# Nanobody mutants against a bacterial acylphosphatase

Target, bacterial acylphosphatase: MIAYILTIYGKVQGVFYRDFVQENAKKLHITGWVKNETDGSVSAFVQGERGNLLALIDILETGPSHADVTRIEKTALLPEESLKEFTIK

Starting nanobody binder, numbered sequentially: QVQLVETGGGLVQPGGSLKLSCAASGSISHIVIMGWYRQAPGKQRELVATMTKDGSTSSEDSVKGRFTISRDNAKNTVYLQMNSLKPEDTAVYYCNAISTRGRYYDYWGQGTQVTVSS

In silico complex, binder last:
Amino acid sequence: MIAYILTIYGKVQGVFYRDFVQENAKKLHITGWVKNETDGSVSAFVQGERGNLLALIDILETGPSHADVTRIEKTALLPEESLKEFTIK
Amino acid sequence: QVQLVETGGGLVQPGGSLKLSCAASGSISHIVIMGWYRQAPGKQRELVATMTKDGSTSSEDSVKGRFTISRDNAKNTVYLQMNSLKPEDTAVYYCNAISTRGRYYDYWGQGTQVTVSS
Repeated sequence: MIAYILTIYGKVQGVFYRDFVQENAKKLHITGWVKNETDGSVSAFVQGERGNLLALIDILETGPSHADVTRIEKTALLPEESLKEFTIK
Repeated sequence: QVQLVETGGGLVQPGGSLKLSCAASGSISHIVIMGWYRQAPGKQRELVATMTKDGSTSSEDSVKGRFTISRDNAKNTVYLQMNSLKPEDTAVYYCNAISTRGRYYDYWGQGTQVTVSS
């Protein structure tokens, strides 16, 4: 199990982006959270199997039809084993 | 476009086994996830198992240890090997593929019925 913090830039708020992240994380048994930031970005904590995280990031770069993702920054960190679900904050 | 065709459903006794197949055709190079879902009468469709393009797999706790997802890349086909089947596994099983070809696409097969009954 590995973990990342993701910072997602672009037209990503007000376009159901957090729901999109949660839906796809659940398909891949990824736990963590996603939230809107005051600067207009979306941040997410994601943890799971490496291949599943790679697939999730590919999906998030594409985004839902009304979003426009310009960049995703990722920073590795330690998993948080107490997180058993994927929640929207 | 992607087309998904499921085969392998049928009637089995409790404790029996089935192997479902899902053949993918069309614009398949951008598929990032394939998976199996199931829907029992009167219930919501639920995730069963997934496989990513890189070959990573996951499955729901209710089927872990009994169901195994695998694939044959030469045939562009994913499989669901279902062992130790229980009446609770009775459902229509659907193949699903997620493609990121410029946009997010969510493709579904027609479904195949699995019935586990004495």

All structures and binding effects described here were computed, and experiments would be needed to confirm them.

## 1. D106T

The binder's D106, in CDR3, formed a salt bridge with target K27 while lying near the like-charged target E23. With threonine there, the mutant ranked far worse than the starting design and could not be placed reliably on the target. The salt bridge probably outweighed any repulsion from E23, and D106 stayed.

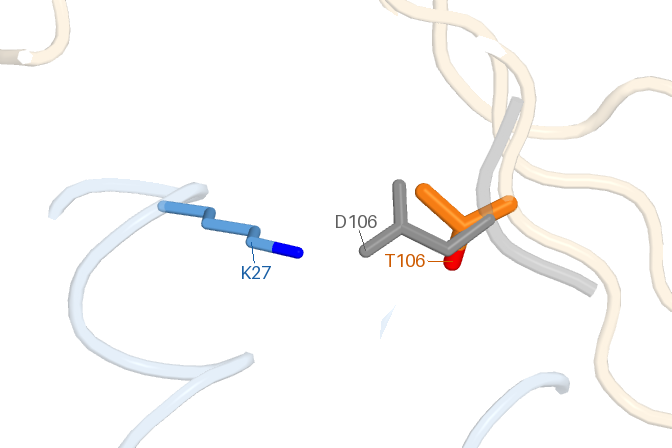
D106T is shown beside target K27, with the old side chain in gray, the new one in orange and the target in blue. Each close-up shows one of several predicted models, with close polar atoms joined by dashes; the description keeps to bonds found in a majority of the models.

## 2. S56F and R103V

In the binder, S56 of CDR2 rested against target G51, and R103 of CDR3 grazed target T62 and S65. Replacing both with hydrophobic residues gave a mutant that scored far below the starting design. No dependable binding mode emerged. Phenylalanine may have been too large to sit against G51, although the changes were not separated.

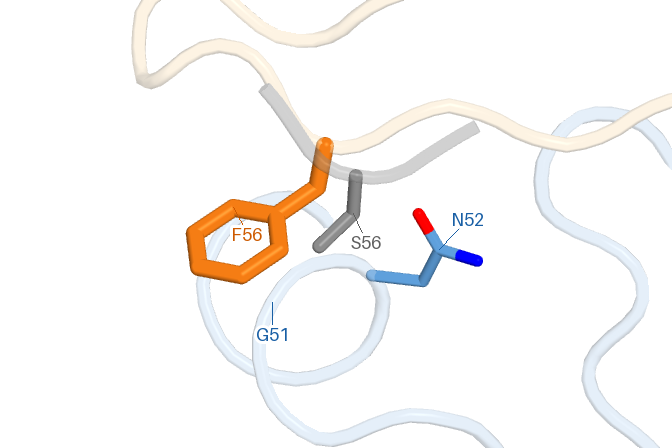
S56F is shown with target G51 and N52.

## 3. T50G and T57F

Both changes fell in the binder's CDR2, where T50 hydrogen-bonded to the backbone of target K27 and T57 brushed target N52. The mutant was predicted to bind far more weakly than the starting design, and its placement was uncertain. Losing the hydroxyl of T50 was a plausible cause, but the added phenylalanine could also have contributed.

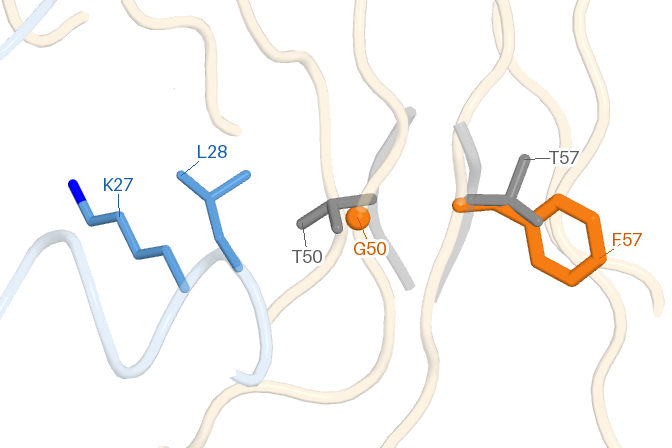
T50G and T57F appear with target K27 and L28.

## 4. R103F and Y104D

Next to the lightly engaged R103, the binder's Y104 lay against target F20, N24 and I59 and hydrogen-bonded to N24 and K27. This CDR3 mutant ranked far worse than the starting design, which remained the best design so far. No convincing complex formed in the model, possibly because a small, charged aspartate could not cover the hydrophobic surface beneath the tyrosine ring.

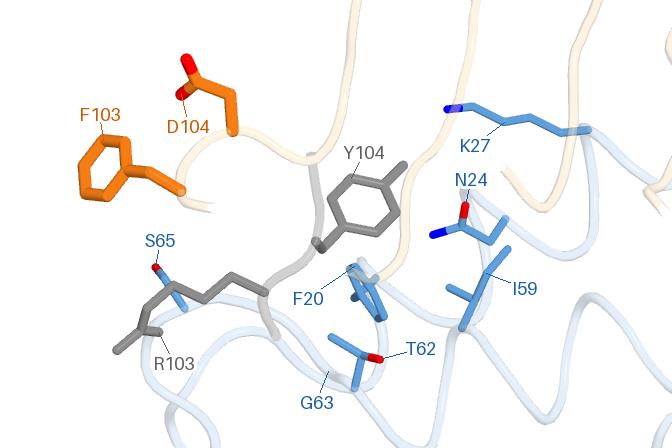
R103F and Y104D are overlaid on the earlier pose, near target F20, N24, K27, I59 and T62.

## 5. I98V and R103G

These changes trimmed the binder's CDR3 at I98, which contacted target I59, and at R103, which skimmed target T62 and S65. The modelled interface improved over the starting design, and both changes were carried forward. V98 still met I59, while G103 made only faint contact with T62. The contacts did not explain the gain or show which change produced it.

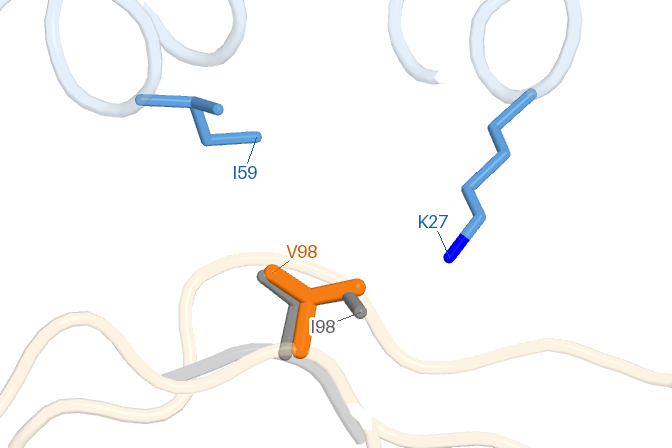
I98V is shown with target K27 and I59.

## 6. G103E

Glutamate replaced the binder's new G103, which had marginal contact with target T62. Predicted binding was far worse than for the best design so far, and no reliable pose was found. This part of the loop may have disfavored a negative charge or benefited from the flexibility of glycine, which was retained.

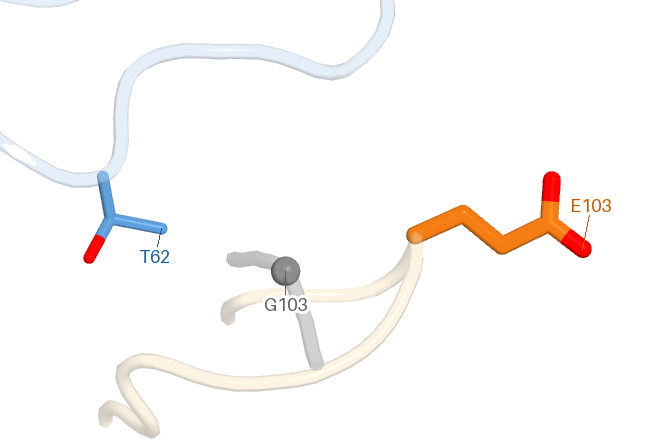
G103E is overlaid on the earlier pose beside target T62.

## 7. T52M and S58D

In CDR2, the binder's T52 sat against target N52 and A55, while its S58 touched and hydrogen-bonded to target H29. The double mutant scored far below the best design so far and was dropped. Its position on the target was unresolved. Methionine may have crowded the target helix, or aspartate may have been poorly accommodated beside H29.

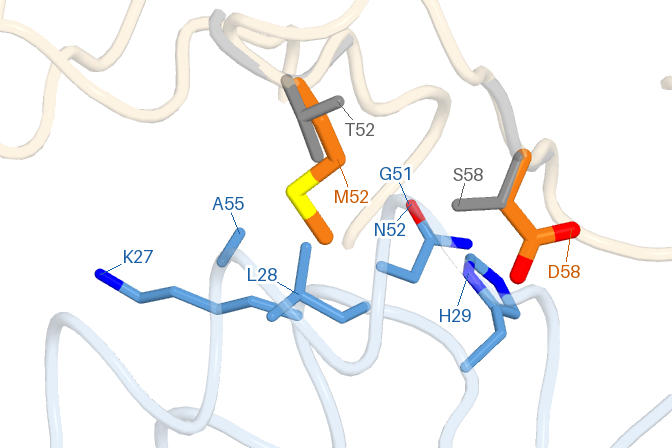
T52M and S58D are overlaid on the earlier pose, near target H29, N52 and A55.

## 8. I33M and S58A

The binder's I33, in CDR1, spanned target L28 and I59, and its S58 hydrogen-bonded to target H29. Changing both made the modelled interface deteriorate, so neither change was kept. M33 contacted target K27 and L28 but no longer I59. A58 touched H29 without a hydrogen bond, and binder L47 lost its contact with H29. Either the shifted packing or the missing hydroxyl could have been responsible.

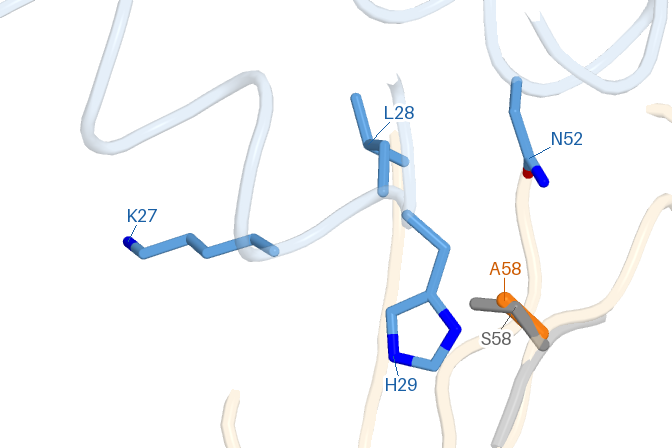
S58A appears with target K27, L28, H29 and N52.

## 9. N96W and Y104Q

These CDR3 changes affected the binder's N96, which just reached target K27, and Y104, which covered target F20, N24 and I59. The mutant ranked far worse than the best design so far and was discarded. It had no well-defined pose. Glutamine could offer hydrogen bonds but no aromatic surface, a likely cost, and tryptophan may also have been too bulky near K27.

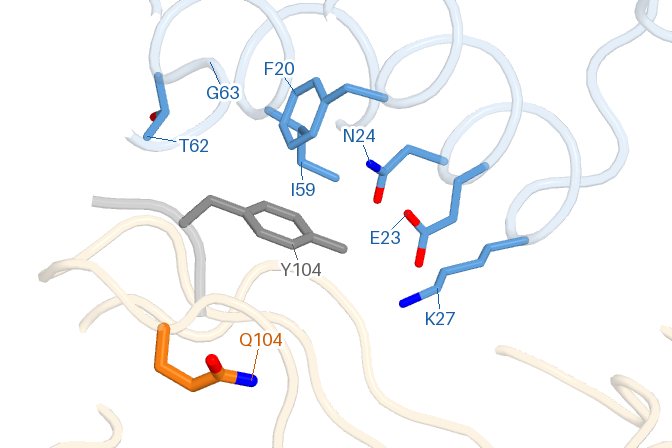
Y104Q is overlaid on the earlier pose, near target F20, N24, K27 and I59.

## 10. S59I and Y104L

The binder's S59, in CDR2, lightly touched target H29, while its Y104 combined ring packing with hydrogen bonds to target N24 and K27. The mutant was predicted to bind more weakly, leaving the best design so far in place. L104 kept contact with target F20 and I59 but made no hydrogen bonds.

Elsewhere, binder T52 and S56 gained interactions with target G51, and binder S58 with target N52. However, binder T50 lost its bond to the K27 backbone, and binder L47 and E60 lost their packing against H29. Hydrophobic contact alone seemed an incomplete substitute for tyrosine, though S59I may have shared the blame.

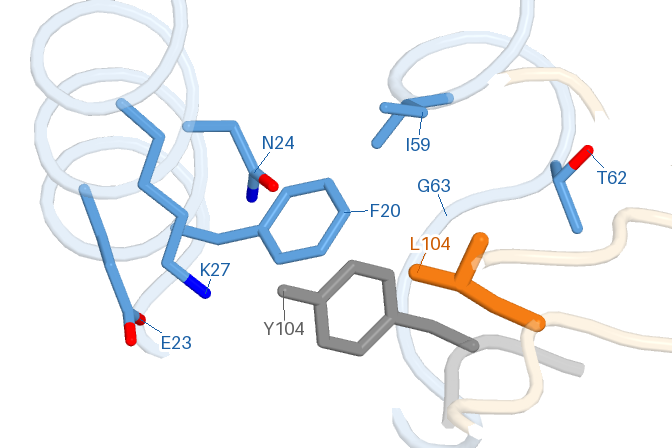
Y104L is shown near target F20, N24, K27 and I59.

## 11. T100L

In CDR3, the binder's T100 lay against target I59 and T62. With leucine in its place, the mutant was predicted to bind more tightly and became the best design so far. L100 preserved those contacts and also reached target D58. The longer, nonpolar side chain probably covered more of the helix surface.

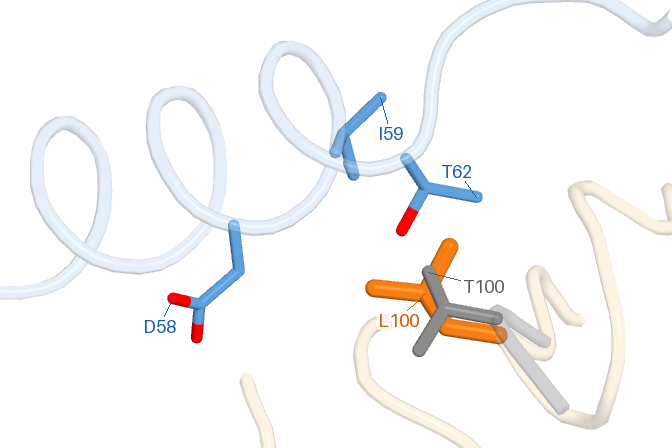
T100L is shown with target D58, I59 and T62.

## 12. I33Y

Tyrosine replaced the binder's I33, which nestled against target L28 and I59. The mutant scored far below the best design so far, and isoleucine stayed. Y33 nevertheless kept those contacts and added packing and a hydrogen bond to target K27, so the contacts alone did not account for the result. A large ring with a polar tip may have fitted this aliphatic patch poorly.

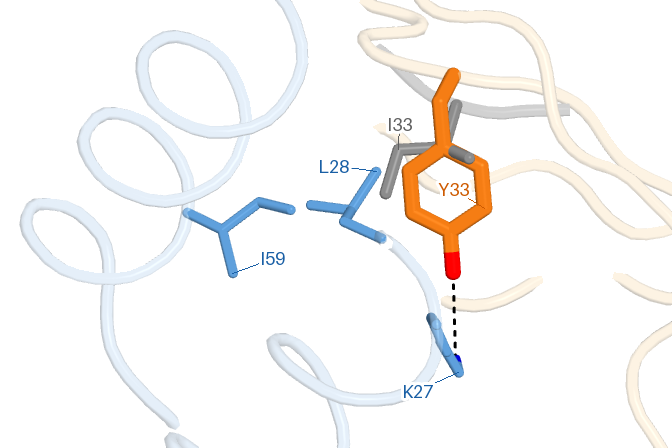
I33Y appears with target K27, L28 and I59.

## 13. S56T and R101A

The binder's S56 rested on target G51, whereas its R101, in CDR3, had no persistent target contact. This mutant ranked better than the best design so far, and both changes were adopted. T56 still met G51, and A101 remained unengaged. Binder S58 switched its hydrogen bond from target H29 to target N52. The gain could have reflected a small adjustment of CDR2, removal of a flexible charged side chain, or both.

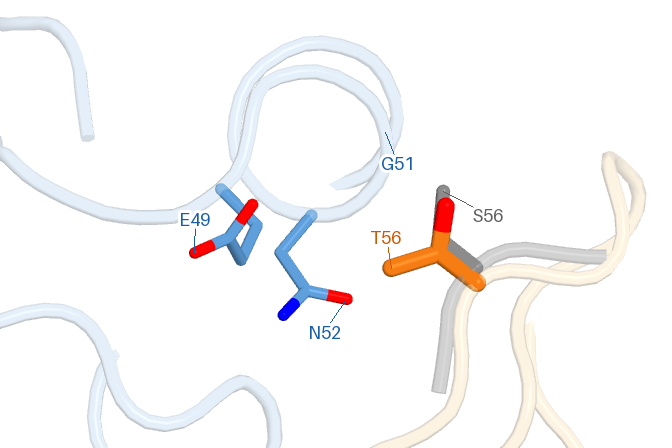
S56T is shown with target E49, G51 and N52.

## 14. S58R and G103T

The binder's S58 now touched target H29 and hydrogen-bonded to target N52, while its G103 grazed target T62. The mutant was predicted to bind worse than the best design so far and was set aside. R58 stayed against H29 without bonding to N52, binder E60 lost its hydrogen bond to H29, and T103 added no contact. Arginine may have disturbed the polar network around H29, although losing glycine could also have mattered.

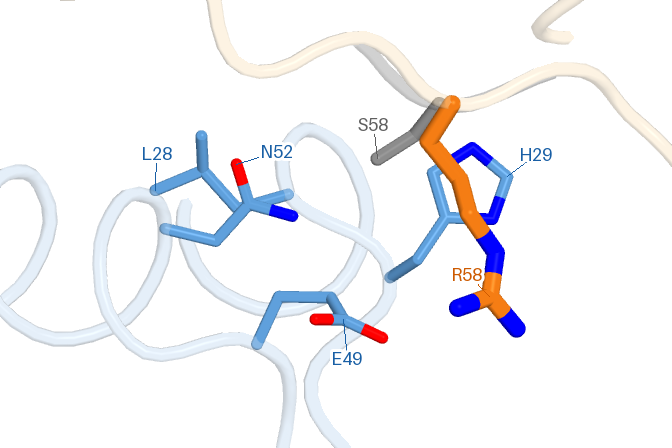
S58R appears with target L28, H29, E49 and N52.

## 15. T56I

Isoleucine replaced the binder's T56, which lay against target G51. The modelled interface deteriorated sharply, and threonine was retained. I56 reached target E49 as well as G51, and binder T50 gained packing against target K27. However, binder T52 lost contact with target N52 and A55, and binder E60 lost its hydrogen bond to target H29. The larger side chain probably displaced CDR2.

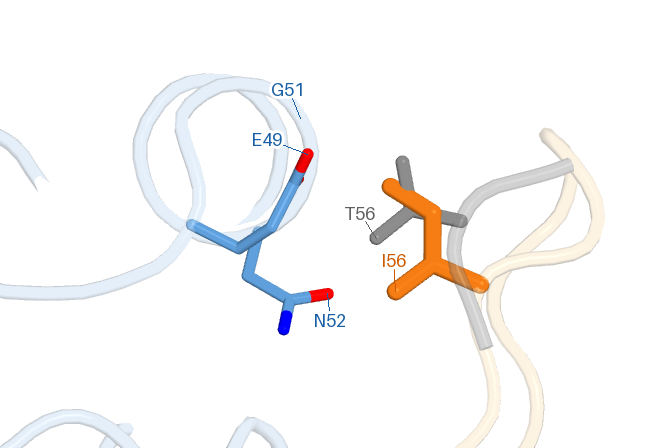
T56I is shown with target E49, G51 and N52.

## 16. T52V and Y104H

The binder's T52 contacted target N52 and A55, while its Y104 covered target F20, N24 and I59 and hydrogen-bonded to N24. The mutant scored below the best design so far and was not adopted. V52 met target G51 and A55, and H104 retained only F20. Binder N96 lost a hydrogen bond to target K27, although binder D106 no longer lay near target E23. Reduced coverage by the smaller ring was a plausible cause, but its effect was not separated from that of T52V.

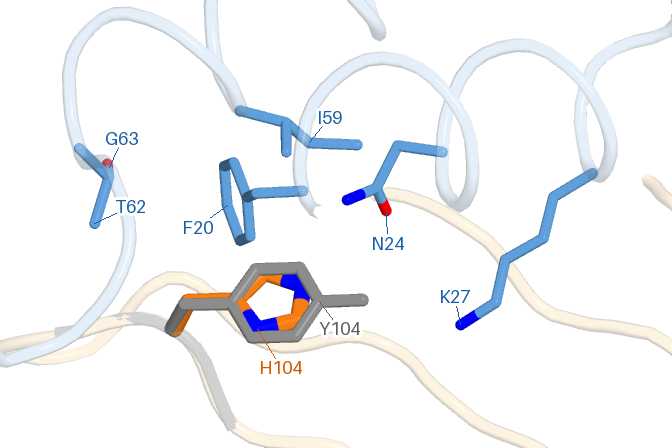
Y104H is shown near target F20, N24, K27 and I59.

## Final design

Mutant 13 was the best overall. It carried S56T, I98V, T100L, R101A and R103G, ranked far better than the starting design, and had a confidently predicted interface.

Final sequence: QVQLVETGGGLVQPGGSLKLSCAASGSISHIVIMGWYRQAPGKQRELVATMTKDGTTSSEDSVKGRFTISRDNAKNTVYLQMNSLKPEDTAVYYCNAVSLAGGYYDYWGQGTQVTVSS

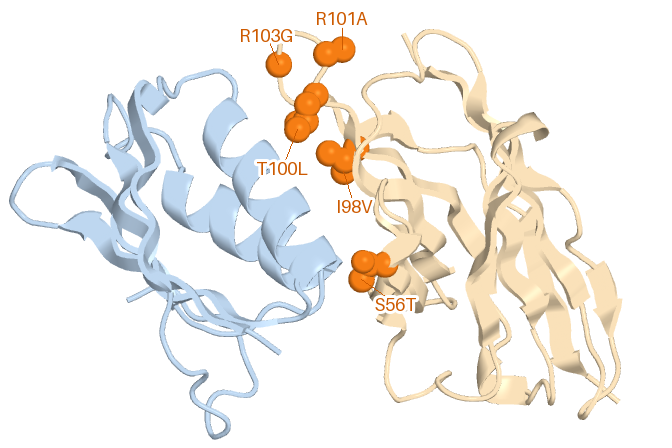
The final complex is shown with the target in pale blue, the binder in pale orange and the changed side chains as orange spheres.

## What the predictions favored

The predictions favored well-fitted hydrophobic coverage of the target helices around F20, L28 and I59, supplied by binder V32, I33, L100 and Y104. Leucine at 100 was the only gain traced to a single change. Branched, aliphatic isoleucine suited position 33, and tyrosine at 104 offered both a broad ring and a hydrogen bond. Every mutant replacing Y104 fared worse, although each carried another change.

Around target K27, the favored binder residues were polar: an acidic D106 for the salt bridge, with T50 and N96 for hydrogen bonds. Small hydroxyl-bearing residues at binder positions 52, 56 and 58 suited the surface formed by target H29, G51, N52 and A55, supported at H29 by binder framework residues L47 and E60.

The predictions argued against bulky side chains at those CDR2 positions, most directly at 56, and against tyrosine at 33, glutamate at 103 and threonine in place of the acid at 106. They favored extending nonpolar contact where the surrounding packing and polar bonds could remain intact.